# A nanobody against a Cyprininae immunoglobulin domain

The site on this immunoglobulin subtype domain-containing protein from Cyprininae mixes acidic side chains, hydrophobic ones and exposed strand backbone. The chemical problem is to cover the greasy surface without stripping nearby polar groups of water and leaving them unpaired. All structures and outcomes here are computed predictions, with nothing measured in an assay.

Target sequence: MVSIDSTILIMMKDELSVCFSSDEISVKVGEELKLDVLLTNTKKVVHQNKISKEWTVVWKRRGGVRSDRLIVRDGNLTINEFKARDAGTYRVLDFDDEILITMTVTGERSSVDV

Starting nanobody: QVQLQESGGGLVQPGGSLRLSCAASGFTISSYTMGWFRQAPGKEREFVAASRQFRGTTNYADSVKGRFTISTDNAKNTVYLQMNSLNSGDTAVYYCAALRRFLAYEDNEKYYIYWGQGTQVTVSS

The two are predicted to dock like this:
């Protein structure tokens, strides 16, 4: 029996105790993650690495993808093969640098789910 | 207490039309991709249509393109499926569902987290 399970939230991570309700996404390591987050008013997408806690810009309007981990496919921000370093917090910002979306992405370690 | 409740199913002759409704409570549909799936007796459940609220786009299974239209009324928190030119292959239980937010997998039932109980559509030959 094969179980495909990337829909169960395993844990909510709240690194700052600040304010914003965020969505949680769980994805199996090695699987594709497609995010529908590039809205008309999206200026950029930033990612905070779970371990280093550093923020990096991973996508900018007019600048495109700024990470070797992501591509844009059919208008969706896509990681072809999810790895542990892709986990963490993603924020989608508008042109006033206001947060449109916050989501926390966790990786599932079980590569065989039978 | 999240609920999706479908209505509008029934018996219809080939070539006829039906409009299904799906009233949502406990969450706001404008924040989700909403979809319709169907399951004929003895068959696997299959994707019918989805409305991607963030993008403002729709997607349809090939078998229903041009005949079915998904729409929403955010003020009523309700999703609709207009079904025209019905044929016997459309006989099924139709389910309304909500996709886990921000995922781009609108045709894959695995990623849908809220489901209705279903409404029967029967196209008599």
């Amino acid at each position: 029996m094969v179980s495909i399970d990337s829909t169960i939230l395993i844990m909510m991570k709240d690194e700052l105790s600040v304010c914003f309700s965020s969505d949680e996404i769980s994805v199996k390591v090695g699987e594709e993650l497609k995010l529908d987050v590039l809205l008309t008013n999206t200026k950029k997408v930033v990612h905070q690495n779970k371990i280093s806690k550093e923020w990096t810009v991973v996508w900018k309007r007019r600048g495109g993808v700024r990470s070797d981990r992501l591509i844009v496919r059919d208008g969706n921000l896509t990681i072809n093969e999810f790895k542990a370093r892709d986990a963490g917090t993603y924020r989608v910002l508008d042109f006033d640098d206001e947060i449109l979306i916050t989501m926390t992405v966790t990786g599932e370690r079980s590569s065989v789910d039978v | 207490q999240v609920q999706l409740q479908e209505s509008g199913g029934g018996l219809v002759q080939p070539g006829g039309s039906l409009r299904l409704s799906c009233a949502a409570s406990g969450f706001t549909i404008s924040s989700y991709t909403m979809g319709w799936f169907r399951q004929a007796p003895g068959k696997e459940r299959e994707f019918v249509a989805a409305s991607r609220q963030f993008r403002g786009t729709t997607n349809y299974a090939d078998s229903v393109k041009g005949r079915f239209t998904i729409s929403t009324d955010n003020a009523k928190n309700t999703v609709y499926l207009q079904m025209n030119s019905l044929n016997s292959g459309d006989t099924a239980v139709y389910y309304c569902a909500a996709l886990r937010r921000f995922l781009a997998y609108e045709d894959n039932e695995k990623y849908y987290i809220y489901w209705g109980q279903g409404t029967q559509v029967t196209v008599s030959s």

Numbering runs sequentially along each chain, not by an antibody scheme. Each mutant is made from and compared with the working design, the best so far.

## CDR2 and the middle of CDR3

The binder swaps Arg55→Thr and Leu103→Ile together come out behind in the prediction. In CDR2, Arg55 forms a salt bridge with target Asp36 and hydrogen-bonds to Asn76 and the backbone of Asp74 and Gly75; in CDR3, Leu103 rests against target Ile25. The mutant cannot be placed reliably, and neither swap can be blamed alone.

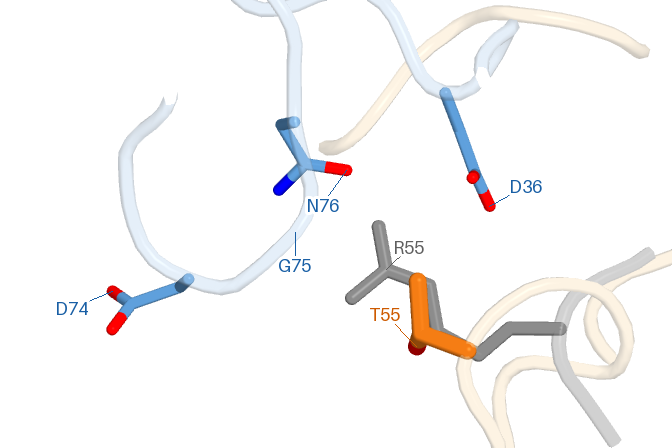
Arg55→Thr, with the old side chain gray, the new one orange, and target Asp36, Asp74, Gly75 and Asn76 blue. These views use one predicted model apiece and draw its polar contacts as dashes; the text goes by what most predictions agree on, which may be fewer bonds.

Ala104→Glu with Tyr111→Thr, both in CDR3, is computed to be highly unfavorable. Ala104 pairs its backbone with target Lys34 and fits against Lys34 and Asn76, while Tyr111 has no lasting contact. No dependable pose emerges, but glutamate may be too large or too charged for alanine's place.

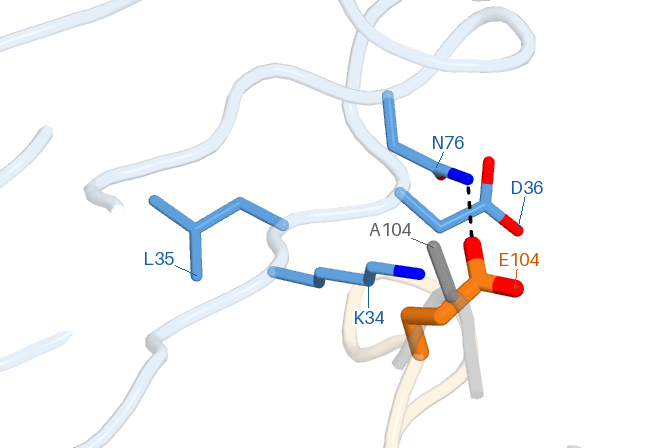
Ala104→Glu beside target Lys34, Leu35, Asp36 and Asn76.

Phe102→Pro underperforms in silico. This CDR3 phenylalanine lies against target Asp23, Ile101 and Met103 and shares a backbone hydrogen bond with Asp36. The mutant's placement is uncertain; proline, smaller and lacking an amide hydrogen, could compromise both packing and pairing.

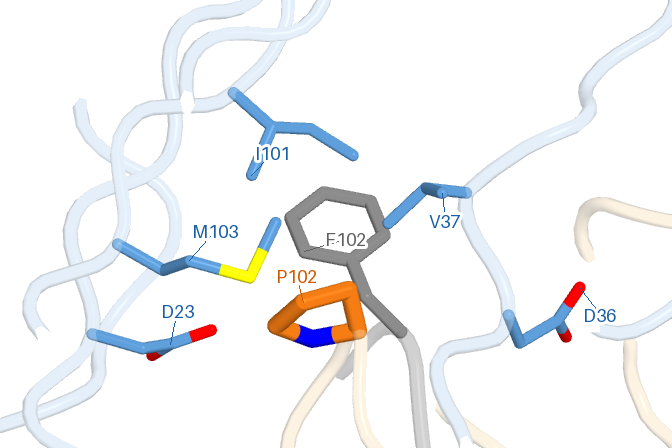
Phe102→Pro among target Asp23, Asp36, Ile101 and Met103.

Leu103→Phe is predicted to be harmful. Leucine's contact with target Ile25 gives way to an unresolved binding mode. Both side chains are hydrophobic, so the ring's bulk or shape is the likelier problem.

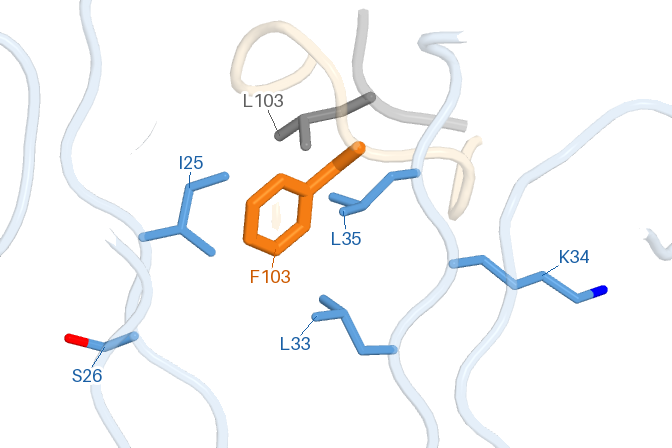
Leu103→Phe near target Ile25, Leu33 and Leu35.

Arg55→Phe comes out behind in the prediction. Its new contacts are uncertain, but a phenyl ring cannot reproduce arginine's salt bridge to target Asp36 or its hydrogen bonds, suggesting that this position needs a polar partner for the carboxylate.

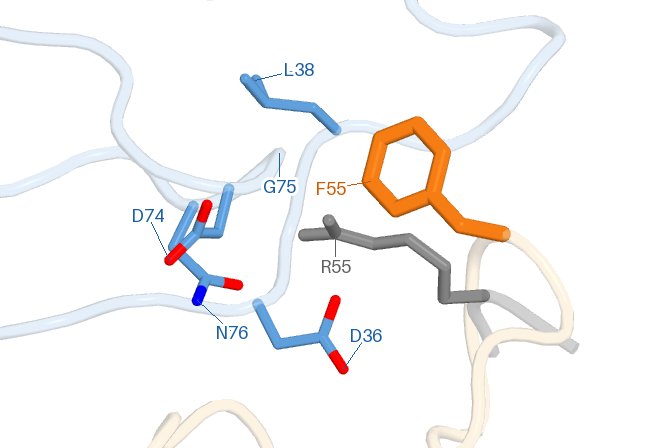
Arg55→Phe with target Asp36, Asp74, Gly75 and Asn76.

## The C-terminal side of CDR3

Alone, Tyr111→Thr is computed to be unfavorable. With no steady target contact for tyrosine and no trustworthy pose for the mutant, the contacts do not explain the loss.

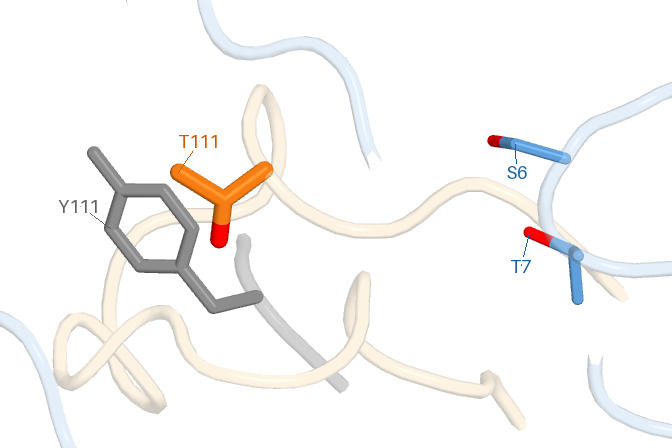
Tyr111→Thr with target Ser6 and Thr7.

Ala104→Asp underperforms in silico. Alanine's close fit against target Lys34 and Asn76 is replaced by no well-defined arrangement. A nearby lysine does not guarantee a salt bridge, and a carboxylate may be costly to bury beside paired backbones.

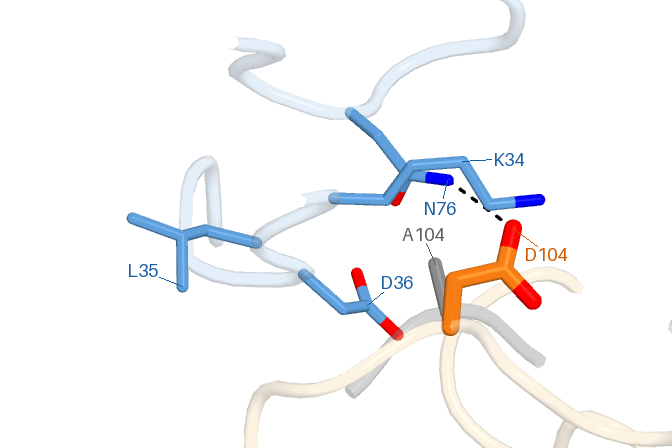
Ala104→Asp beside target Lys34, Asp36 and Asn76.

The CDR3 swap Lys110→Ile is predicted to be harmful. Lysine only grazes target Glu31, and the mutant's position is unclear. Losing a positive charge near an acidic surface may matter even without close contact.

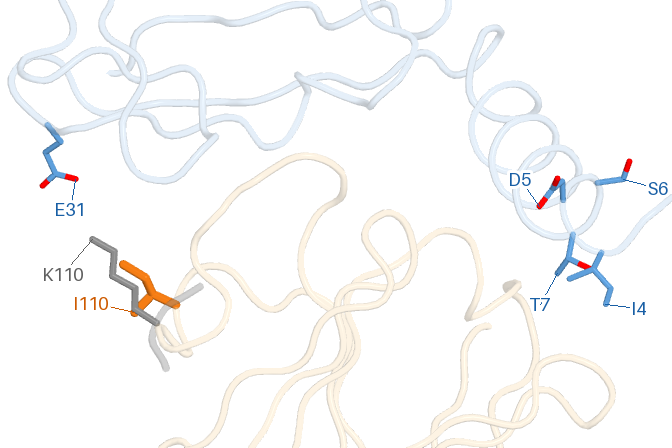
Lys110→Ile with target Ile4, Asp5 and Glu31.

## The aspartates and the hydrophobic patch

Phe102→Glu with Leu103→Met falls far behind in the prediction. The original pair covers target Ile25, Ile101 and Met103, whereas the mutant finds no convincing pose. Glutamate would bring charge onto that patch, close to target Asp23, though its effect cannot be separated from methionine's.

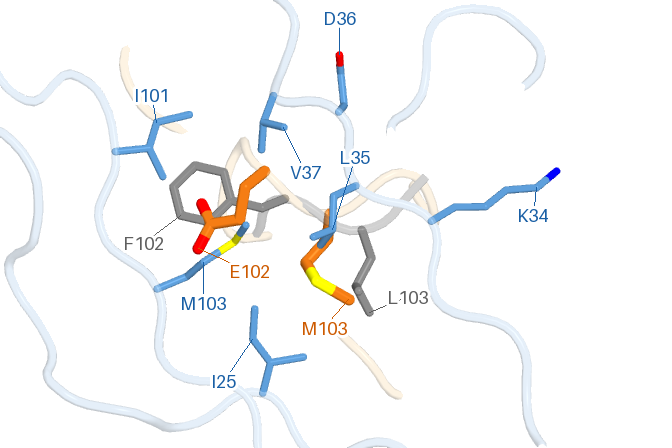
Phe102→Glu and Leu103→Met among target Ile25, Asp36, Ile101 and Met103.

Together, Arg52→Tyr in CDR2 and Arg101→Lys in CDR3 are computed to be strongly unfavorable. Arg52 forms a salt bridge with target Asp36 and a hydrogen bond with Asn76; Arg101 pairs with target Asp23. The new geometry is unreliable. Tyrosine removes a charge and lysine shortens the reach of another, and either could contribute.

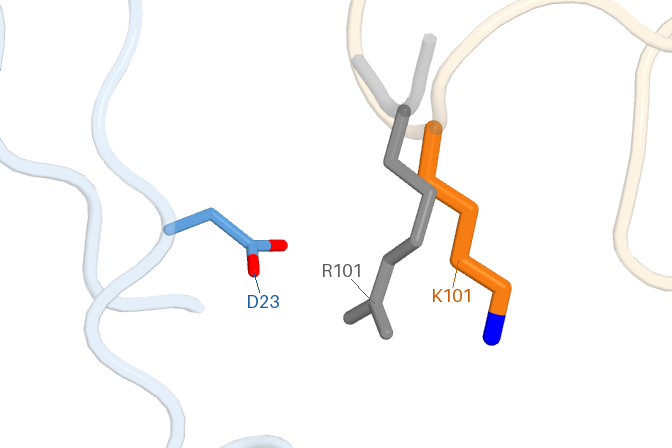
Arg101→Lys with target Asp23.

Arg100→Asn in CDR3 greatly outperforms the starting nanobody in silico and becomes the working design. Arginine merely brushes target Glu24, whereas asparagine settles against Ile25. The pose shifts: binder Phe54 reaches target Ile101, and binder Lys110 gains a salt bridge with Glu31. Meanwhile, binder Arg52 releases target Asn76, and Arg55 releases Gly75. The smaller side chain may let the whole interface seat better.

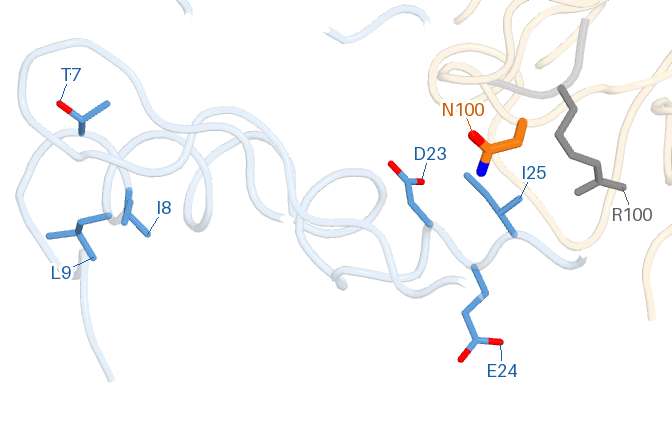
Arg100→Asn near target Asp23, Glu24 and Ile25.

On this new background, Arg55→Glu with Leu103→Ala is predicted to be very harmful. Arg55 pairs with target Asp36 and Leu103 covers target Ile25, but their replacements cannot be located with confidence. Charge repulsion and lost hydrophobic contact are both plausible causes.

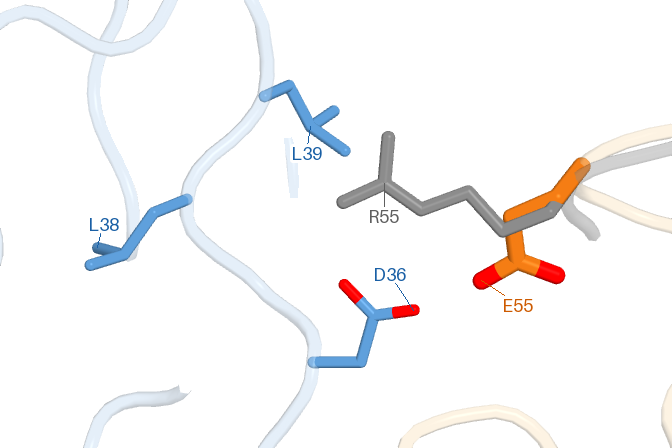
Arg55→Glu laid onto the earlier design's pose, with target Asp36, Leu38 and Leu39.

Phe54→Arg in CDR2 comes out far behind in the prediction. The ring lies on target Leu39 and Ile101, and the mutant has no settled pose. Although the wider site is acidic, this hydrophobic spot probably accommodates a charge poorly.

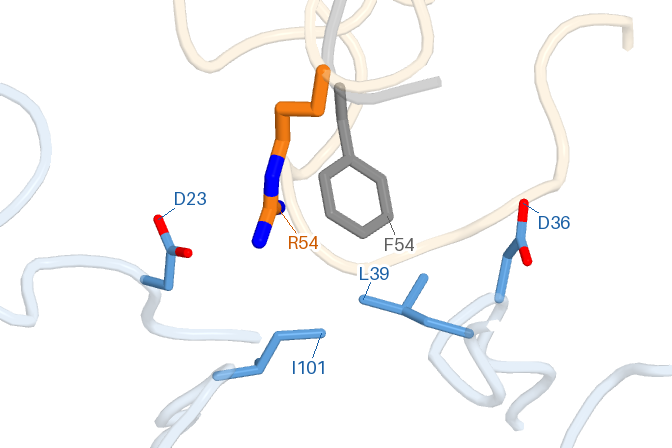
Phe54→Arg laid onto the earlier design's pose, with target Asp23, Asp36, Leu39 and Ile101.

Phe54→Ile underperforms in silico. The pose moves, and isoleucine only skims target Asp36 and Leu39, missing Ile101. Hydrophobicity alone seems insufficient without the ring's reach and broad face.

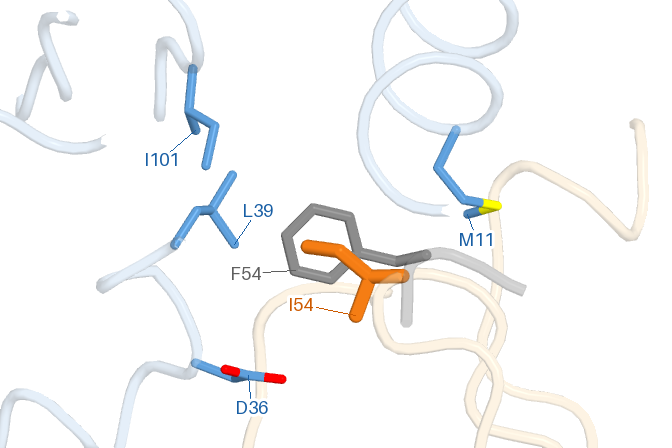
Phe54→Ile near target Asp36, Leu39 and Ile101.

Asn100→His with Phe102→Arg is computed to be highly unfavorable. His100 keeps target Ile25, touches Asp23 and hydrogen-bonds to the Glu24 backbone. Arg102 keeps the backbone pairing, trades target Val37 for Ile25 and adds a salt bridge with Asp23. These contacts do not account for the loss, though burying charge against target Ile101 and Met103 might.

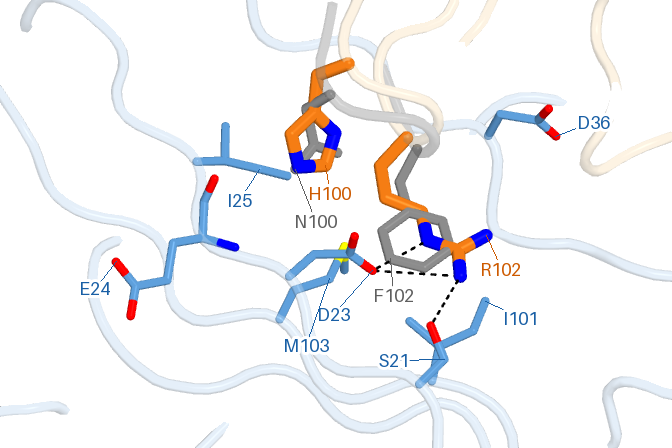
Phe102→Arg and Asn100→His among target Asp23, Glu24, Ile25, Ile101 and Met103.

Arg55→His with Phe102→Leu is predicted to be harmless, about level with the working design, and is not carried forward. His55 replaces the salt bridge with hydrogen bonds to the side chain and backbone of target Asp36. Leu102 retains phenylalanine's contacts and adds target Ile25. Each appears to preserve its position's role, although one could be offsetting the other.

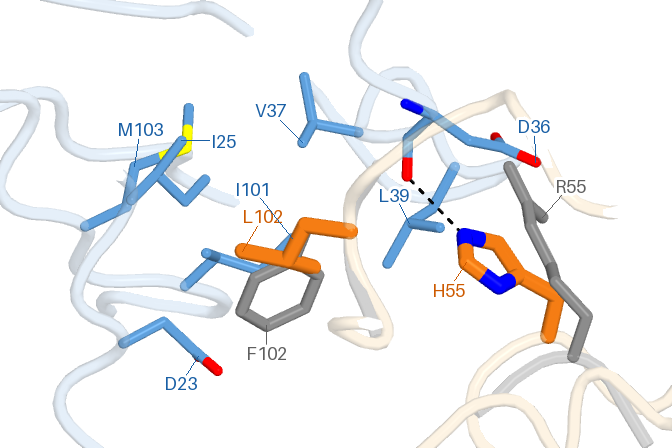
Phe102→Leu and Arg55→His with target Ile25, Asp36, Val37, Ile101 and Met103.

## The rim and the Asp23 strand

Ser31→Arg in CDR1 with Tyr105→His in CDR3 comes out ahead in the prediction, and both swaps join the working design. Arg31 hydrogen-bonds to target Ser21, where serine has no steady partner. His105 keeps tyrosine's hydrogen bonds to the backbone of target Glu32 and Lys34, loses the one to the Glu32 side chain, and extends its packing to Glu32 and Leu33. Elsewhere, binder Asn100 gains a hydrogen bond to target Asp23, and binder Phe54 leaves target Ile101. Either arginine's reach or histidine's compact fit could underlie the gain.

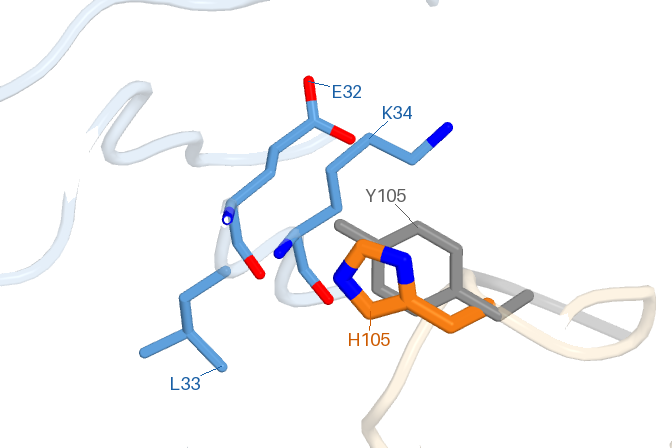
Tyr105→His beside target Glu32, Leu33 and Lys34.

The reversal Asn100→Arg is computed to be unfavorable, so asparagine stays. Arginine still touches target Ile25 but loses the hydrogen bond to Asp23. As the pose shifts, binder Arg101 and Phe102 also lose target Asp23, and binder Arg52 loses its packing against Asp36. A new backbone hydrogen bond from binder Ala104 to target Lys34 and a salt bridge from binder Lys110 to target Glu108 do not compensate. Position 100 thus seems to act through the seating of the loop more than through Ile25 contact alone.

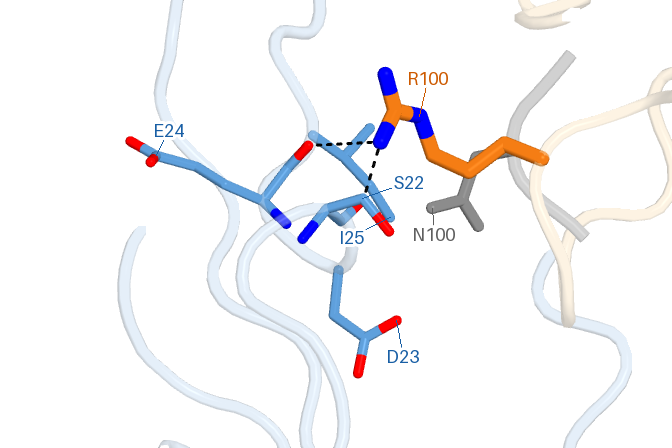
Asn100→Arg near target Ser22, Asp23, Glu24 and Ile25.

## The whole interface

The best design carries Ser31→Arg, Arg100→Asn and Tyr105→His. It comes out far ahead of the start in the prediction, with a confidently modelled interface.

Final nanobody: QVQLQESGGGLVQPGGSLRLSCAASGFTISRYTMGWFRQAPGKEREFVAASRQFRGTTNYADSVKGRFTISTDNAKNTVYLQMNSLNSGDTAVYYCAALNRFLAHEDNEKYYIYWGQGTQVTVSS

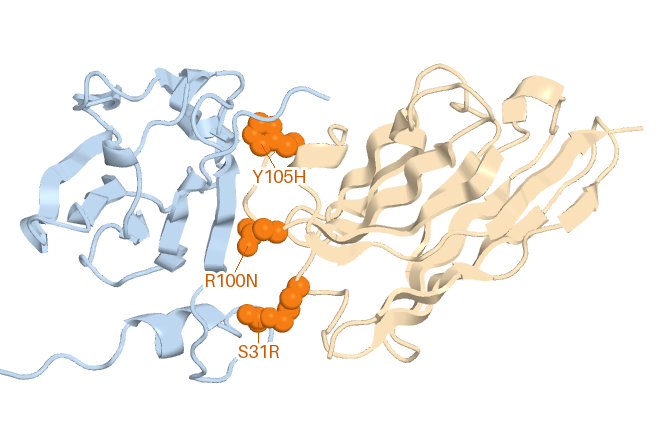
The final complex, with the target pale blue, the binder pale orange and side chains that differ from the start as orange spheres.

The predictions favor a CDR3 that pairs its backbone with target Asp36 and Lys34 through binder positions 102 and 104. Position 102 suits a hydrophobic side chain over target Val37, Ile101 and Met103, position 103 a leucine against Ile25, and position 104 a small alanine. Compact, neutral asparagine is preferred at binder position 100, and an aromatic ring at 54 against target Leu39.

Around this core, the predictions favor partners for the target's acids: binder Arg52 and Arg55 for Asp36, Arg101 for Asp23, and Lys110 for Glu31. On the binder, His55 with Leu102 is tolerated and Arg31 with His105 is helpful, each known only as a pair. The computed outcomes argue against acidic side chains at 55, 102 and 104, arginine at 54, 100 and 102, proline at 102, phenylalanine at 55 or 103, and threonine in place of Tyr111, though the evidence against acid at 55 and either charge at 102 comes only from combined swaps.